Engineer: The target is a FeoA-like domain-containing protein from Clostridiaceae, of a family associated with ferrous iron transport.

Target sequence: MVKSSMPLNFILTGRVARVSDVKGNEVMCKKLMEMGFNSGAVISIVKNDAAHIVVKVGETRLALNRGMAQRVMVTEV

Starting minibinder, 85 residues: PSFYDLFREAIIKFAKNLGVEVSEKDSLETLLQYLLRFLAKNVPASALEYEEDEEGAGEDAGDYFEFLKGMKRYLTEFYKELKAQ

The predicted pose of the binder on its target:
């Protein structure tokens, strides 16, 4: 439609997404990429709370606060 | 569900979590207008010029204000593209 990607916060519990890009200053982007949020990475949404999102990246479960999660741009799979 | 359907559901959930009154009967454009009005009141335009340069936010200590700034930035651009189509 208008955009092909959305912030990770927008993906509902139980859905799967693919990382398109990460946003933020250089420090934040490096941190997110080191956690596994590289372009093309597949993410399963384990739980999407308004304040926190728990995701699975590969075999690792990660908790992100909403500020970090909104910096991860994803597409639906 | 389509991208548009998923996005609309997320926008409604997002608005409710912020305490913004919206109706599921509202069009996506109307939902975005309400949400952007809320964000304009809570995130002044001058704040968007300041980027976070410091490591300080832990994973659980994310700044609510920084979250709103990012959302305002994203949704403003989305709304512009929606209107331009």
């Amino acid at each position: 439609m208008v955009k092909s990607s959305m912030p990770l916060n927008f993906i509902l519990t139980g859905r799967v997404a693919r990382v398109s890009d990460v946003k933020g200053n250089e420090v934040m982007c490096k941190k997110l990429m080191e956690m596994g949020f590289n372009s093309g990475a597949v993410i399963s949404i384990v739980k999407n709370d308004a304040a926190h999102i728990v995701v699975k990246v590969g075999e690792t479960r990660l908790a992100l606060n909403r500020g970090m999660a909104q910096r991860v741009m994803v597409t639906e799979v | 569900p389509s991208f548009y359907d998923l996005f609309r559901e997320a926008i409604i959930k997002f608005a409710k979590n912020l305490g913004v009154e919206v109706s599921e009967k509202d069009s996506l454009e109307t939902l975005l207008q309400y949400l952007l009005r809320f964000l304009a009141k809570n995130v002044p335009a001058s704040a968007l010029e300041y980027e976070e340069d410091e490591e300080g936010a832990g994973e659980d200590a994310g700044d609510y204000f920084e979250f709103l700034k990012g959302m305002k930035r994203y949704l403003t651009e989305f709304y512009k593209e929606l209107k331009a189509q």

Where does the binder sit?

Analyst: Its helices 1 and 4 cover the target's N-terminal segment, the area around target Met6, Pro7 and Phe10, and the target stretch from Asn65 to Met73. All structures and binding effects here are computed by a prediction model, not measured in a laboratory.

Engineer: Call the best design so far the parent sequence, and compare each candidate with it. What does the binder edit p.Glu66Asn do?

Analyst: It ranks about the same, so the parent sequence stays. On helix 4, Glu66 only grazes target Gln70 and Arg71, and asparagine grazes just Gln70, so little seems to be at stake.

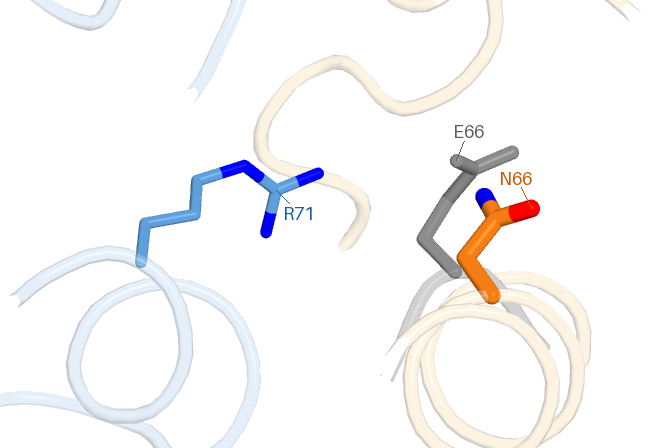
The edit p.Glu66Asn near target Arg71, with the old side chain gray, the new one orange and target residues blue. These views use one predicted model apiece and draw its polar contacts as dashes; the discussion ignores those that don't recur across predictions.

Engineer: And p.Glu59Gln?

Analyst: Predicted binding is essentially unchanged, and the edit is not kept. Glu59, on helix 4, brushes target Asn65, while glutamine makes no lasting contact.

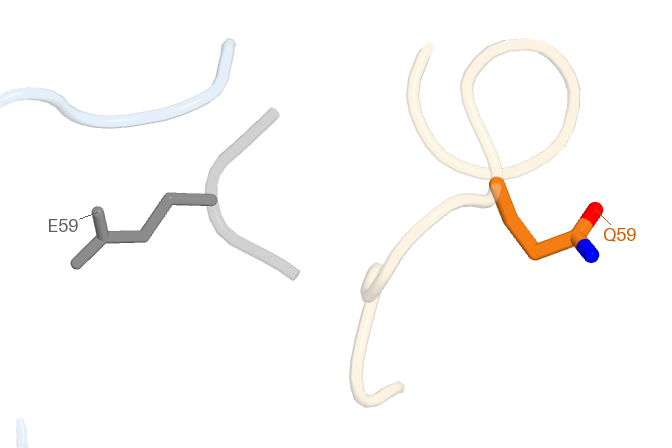
The edit p.Glu59Gln, with the old binder laid onto the new pose and no target residue close enough to draw.

Engineer: What about p.Phe7Met with p.Phe14Gln?

Analyst: This candidate ranks far higher and becomes the parent sequence. On helix 1, Met7 lies against target Met6 and Phe10, as phenylalanine does. Phe14 has no stable contact, whereas Gln14 hydrogen-bonds to the backbone of target Asn9 and rests on target Phe10. Trading an idle ring for an amide with a partner may explain the gain, but neither edit is isolated.

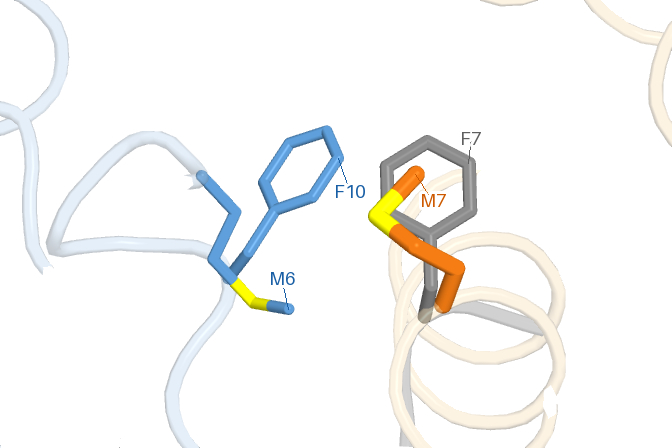
The edit p.Phe7Met beside target Met6 and Phe10.

Engineer: How do p.Glu9Lys and p.Ala10Val fare together?

Analyst: They are expected to hurt and are dropped. In helix 1, Lys9 loses the contact Glu9 makes with target Leu12. Val10 still meets target Phe10, but binder Met7 leaves target Met6 and binder Gln14 loses its hydrogen bond. Either the reversed charge or the added bulk could be shifting the helix.

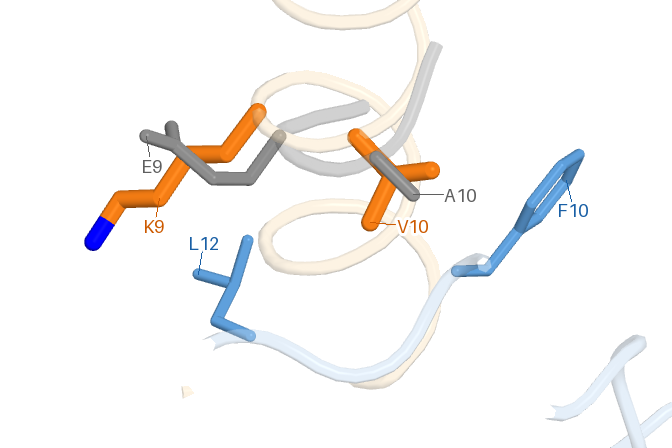
The edits p.Ala10Val and p.Glu9Lys with target Phe10 and Leu12.

Engineer: What does p.Leu75His do?

Analyst: The candidate is far less likely to bind, by the model. Leu75 reaches target Phe10 from helix 4, and with histidine the binder cannot be placed reliably. A polar ring probably suits this hydrophobic spot poorly, and leucine stays.

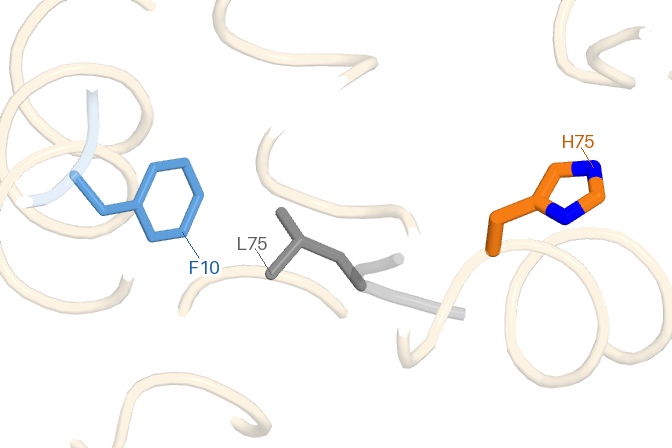
The edit p.Leu75His near target Phe10, laid onto the parent sequence's pose.

Engineer: And p.Asp63Val with p.Gln85Val?

Analyst: Predicted binding is much weaker, so neither is kept. Asp63, on helix 4, touches target Asn65 and hydrogen-bonds to the backbone of target Gly67, while the binder's terminal Gln85 meets target Met1. The candidate has no dependable pose. Valine's side chain cannot form that hydrogen bond, which is one possible cause.

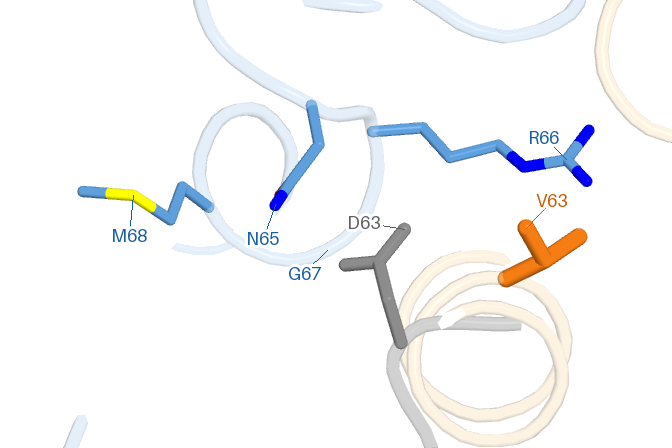
The edit p.Asp63Val near target Asn65, Arg66 and Gly67, laid onto the parent sequence's pose.

Engineer: What happens with p.Phe3Ala and p.Tyr4Gln?

Analyst: The pair ranks lower and is set aside. Phe3, early in helix 1, covers target Ser4, Ser5 and Met6, while binder Tyr4 has no persistent contact. Both replacements merely skim target Val2, so losing the Phe3 ring is the likelier cost.

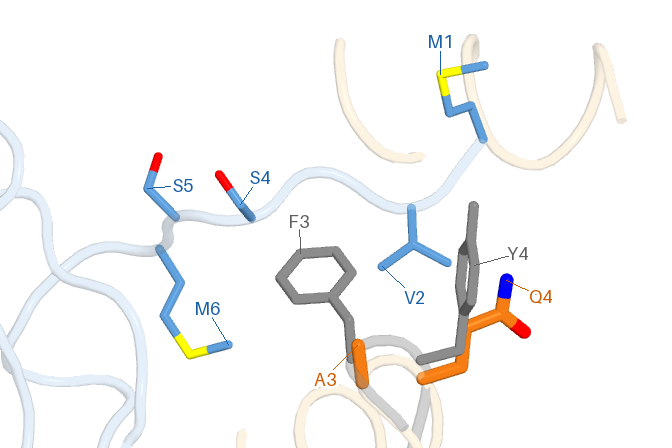
The edits p.Phe3Ala and p.Tyr4Gln with target Val2, Ser4, Ser5 and Met6.

Engineer: How about p.Phe67His with p.Tyr74Thr?

Analyst: That is expected to be a much weaker binder, and the parent sequence stands. On helix 4, Phe67 leans on target Arg66, and its backbone bonds to target Gln70. Tyr74 hydrogen-bonds to the backbone of target Ser5 and nestles among target Met6, Pro7, Phe10 and Met73. The smaller replacements give no trustworthy pose, perhaps because they cannot fill those spaces.

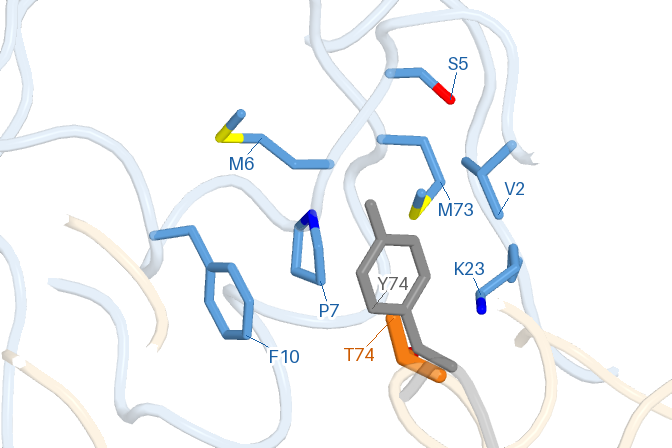
The edit p.Tyr74Thr near target Ser5, Met6, Pro7, Phe10 and Met73, laid onto the parent sequence's pose.

Engineer: And p.Tyr4Arg with p.Ala10Thr?

Analyst: Predicted binding is weaker, so both are dropped. Neither residue at binder position 4 holds a contact. Thr10 stays against target Phe10 and even adds a hydrogen bond to its backbone, but binder Lys13 loses target Leu12. A branched side chain may crowd this spot.

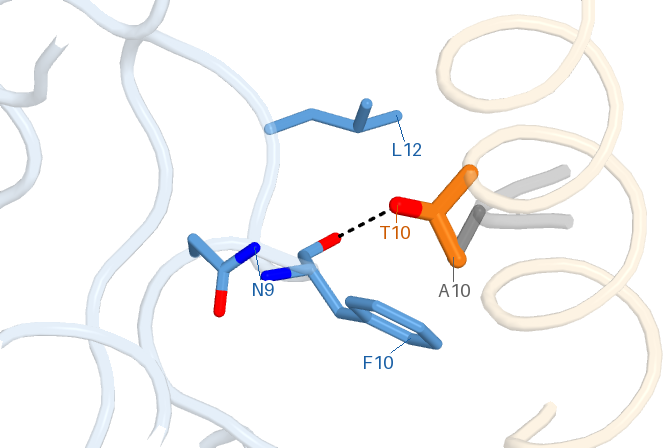
The edit p.Ala10Thr with target Asn9, Phe10 and Leu12.

Engineer: What about p.Lys13Gln with p.Phe78Trp?

Analyst: The candidate ranks about level and is not adopted. On helix 1, Gln13 touches target Leu12 as lysine does. On helix 4, Trp78 gives up only the faint contact of Phe78 with target Val2.

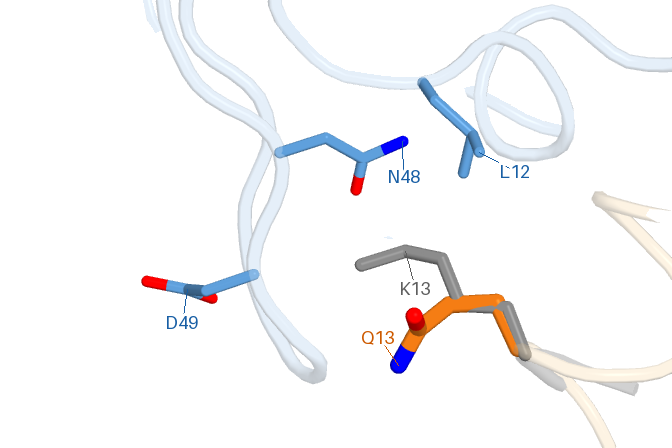
The edit p.Lys13Gln with target Leu12, Asn48 and Asp49.

Engineer: How do p.Phe3Ser and p.Glu54Thr fare?

Analyst: They are expected to hurt and are left out. Ser3 only brushes target Met1, in place of the ring's spread over target Ser4 to Met6. In a binder loop, Thr54 loses the contact of Glu54 with target Asn25. Either loss could matter, though a small residue at binder position 3 again accompanies a decline.

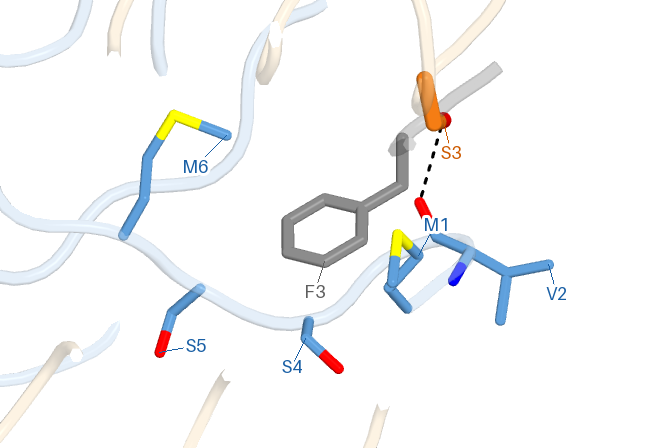
The edit p.Phe3Ser with target Met1, Ser4, Ser5 and Met6.

Engineer: And p.Tyr74Leu with p.Gln85Phe?

Analyst: This candidate ranks lower and is not kept. Of tyrosine's partners, Leu74 retains only target Pro7, and it has no hydroxyl to offer target Ser5. Phe85 scarcely reaches target Met1, which glutamine rests against. The losses at binder position 74 look more important, but the edits are not separated.

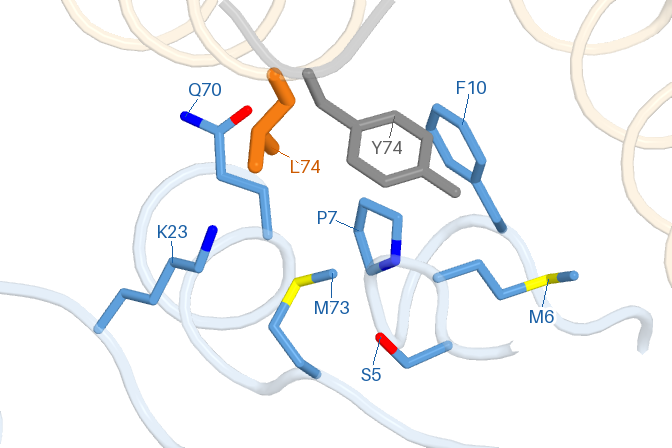
The edit p.Tyr74Leu with target Ser5, Met6, Pro7, Phe10 and Met73.

Engineer: What does p.Ile11Leu do?

Analyst: It is expected to help and joins the parent sequence. Ile11, on helix 1, has no consistent contact, whereas leucine settles against target Phe10. Moving the branch one carbon outward apparently lets an equally hydrophobic side chain reach the ring.

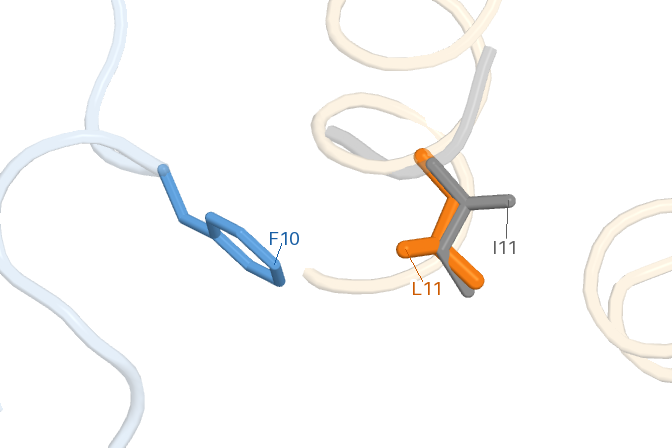
The edit p.Ile11Leu beside target Phe10.

Engineer: What about p.Met7Thr with p.Glu81Phe?

Analyst: The pair ranks far lower and is discarded. Binder Met7 covers target Met6 and Phe10, and Glu81, on helix 4, lies against target Lys3. With both changed, the binder's placement is uncertain. Threonine may be too short and polar, and removing an acid beside a lysine may add to the cost.

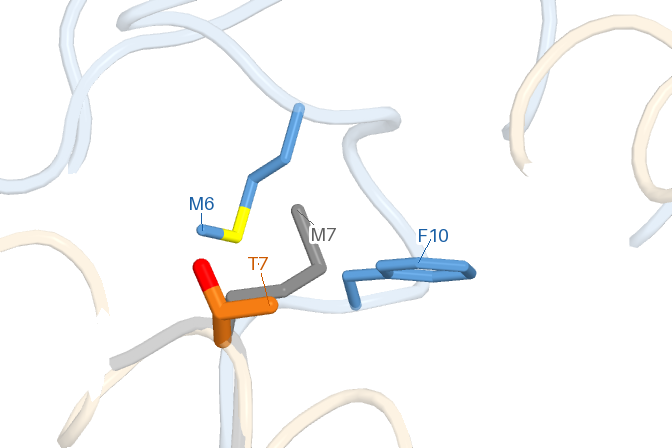
The edit p.Met7Thr near target Met6 and Phe10, laid onto the parent sequence's pose.

Engineer: And p.Leu6Arg with p.Lys13Gln?

Analyst: Predicted binding is stronger, and both enter the parent sequence. Leu6, on helix 1, simply touches target Glu76. Arginine forms a salt bridge with it and also lies against target Arg15, despite their like charges. Gln13 keeps the contact with target Leu12 and appears in an earlier neutral pair, so the salt bridge is the likelier contributor.

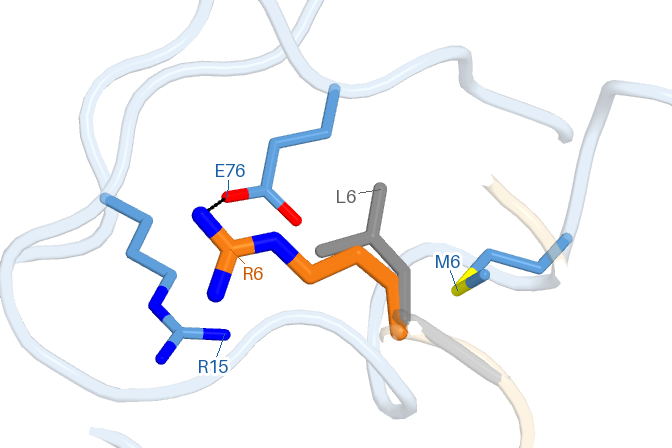
The edit p.Leu6Arg with target Met6, Arg15 and Glu76.

Engineer: How about p.Glu52His with p.Leu75Lys?

Analyst: By the model, this candidate is far less likely to bind, so the parent sequence stays. The binder's loop residue Glu52 has no firm contact, while Leu75 rests on target Phe10. No reliable pose emerges after the edits. As with histidine at binder position 75, polarity beside that ring is a plausible cause.

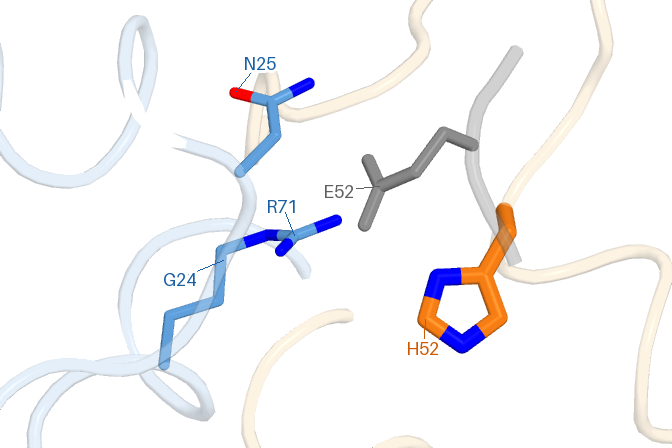
The edit p.Glu52His near target Gly24, Asn25 and Arg71, laid onto the parent sequence's pose.

Engineer: What does p.Ala10Met do?

Analyst: It is expected to hurt greatly, and alanine stays. Methionine reaches target Met6 and Leu12 as well as Phe10, alanine's partner. However, binder Phe3 loses target Ser5, binder Arg6 loses its packing against target Glu76, and binder Glu9 loses a salt bridge with target Arg15. The bulk probably wedges helix 1 out of position, consistent with the valine and threonine candidates.

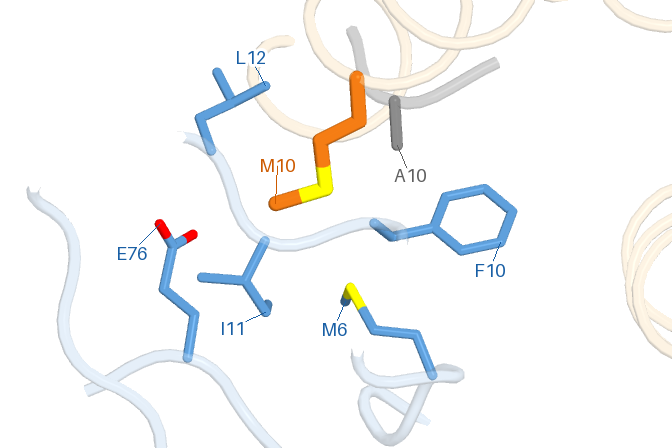
The edit p.Ala10Met with target Met6, Phe10, Leu12 and Glu76.

Engineer: Which candidate is best overall?

Analyst: The one carrying p.Leu6Arg, p.Phe7Met, p.Ile11Leu, p.Lys13Gln and p.Phe14Gln. It ranks far higher than the start, with a confidently predicted interface.

Its sequence: PSFYDRMREALIQQAKNLGVEVSEKDSLETLLQYLLRFLAKNVPASALEYEEDEEGAGEDAGDYFEFLKGMKRYLTEFYKELKAQ

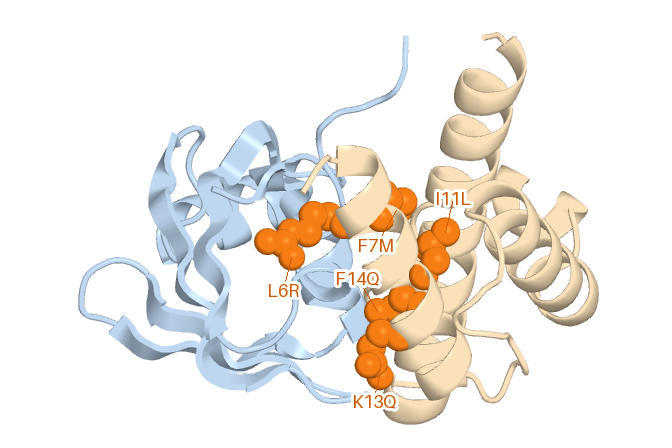
The whole final complex, with the target pale blue, the binder pale orange and side chains that differ from the start as orange spheres.

Engineer: So what does this target want from a binder?

Analyst: The predictions favor a close hydrophobic fit around target Phe10, built from binder Met7, Leu11, Met71 and Leu75, with a small alanine at position 10. They also favor aromatic rings at binder positions 3 and 74 against the target's N-terminal segment, though that evidence comes from paired edits.

Around this core, the preferred polar residues have specific partners: binder Gln14 with the backbone of target Asn9, binder Arg6 with target Glu76, and binder Asp63 with target Asn65. Binder positions 13, 59, 66 and 78 appear to tolerate the replacements tried.

In the binder, the predictions argue against enlarging position 10, putting polar residues at 75 and probably 7, and shrinking the rings at 3 and 74.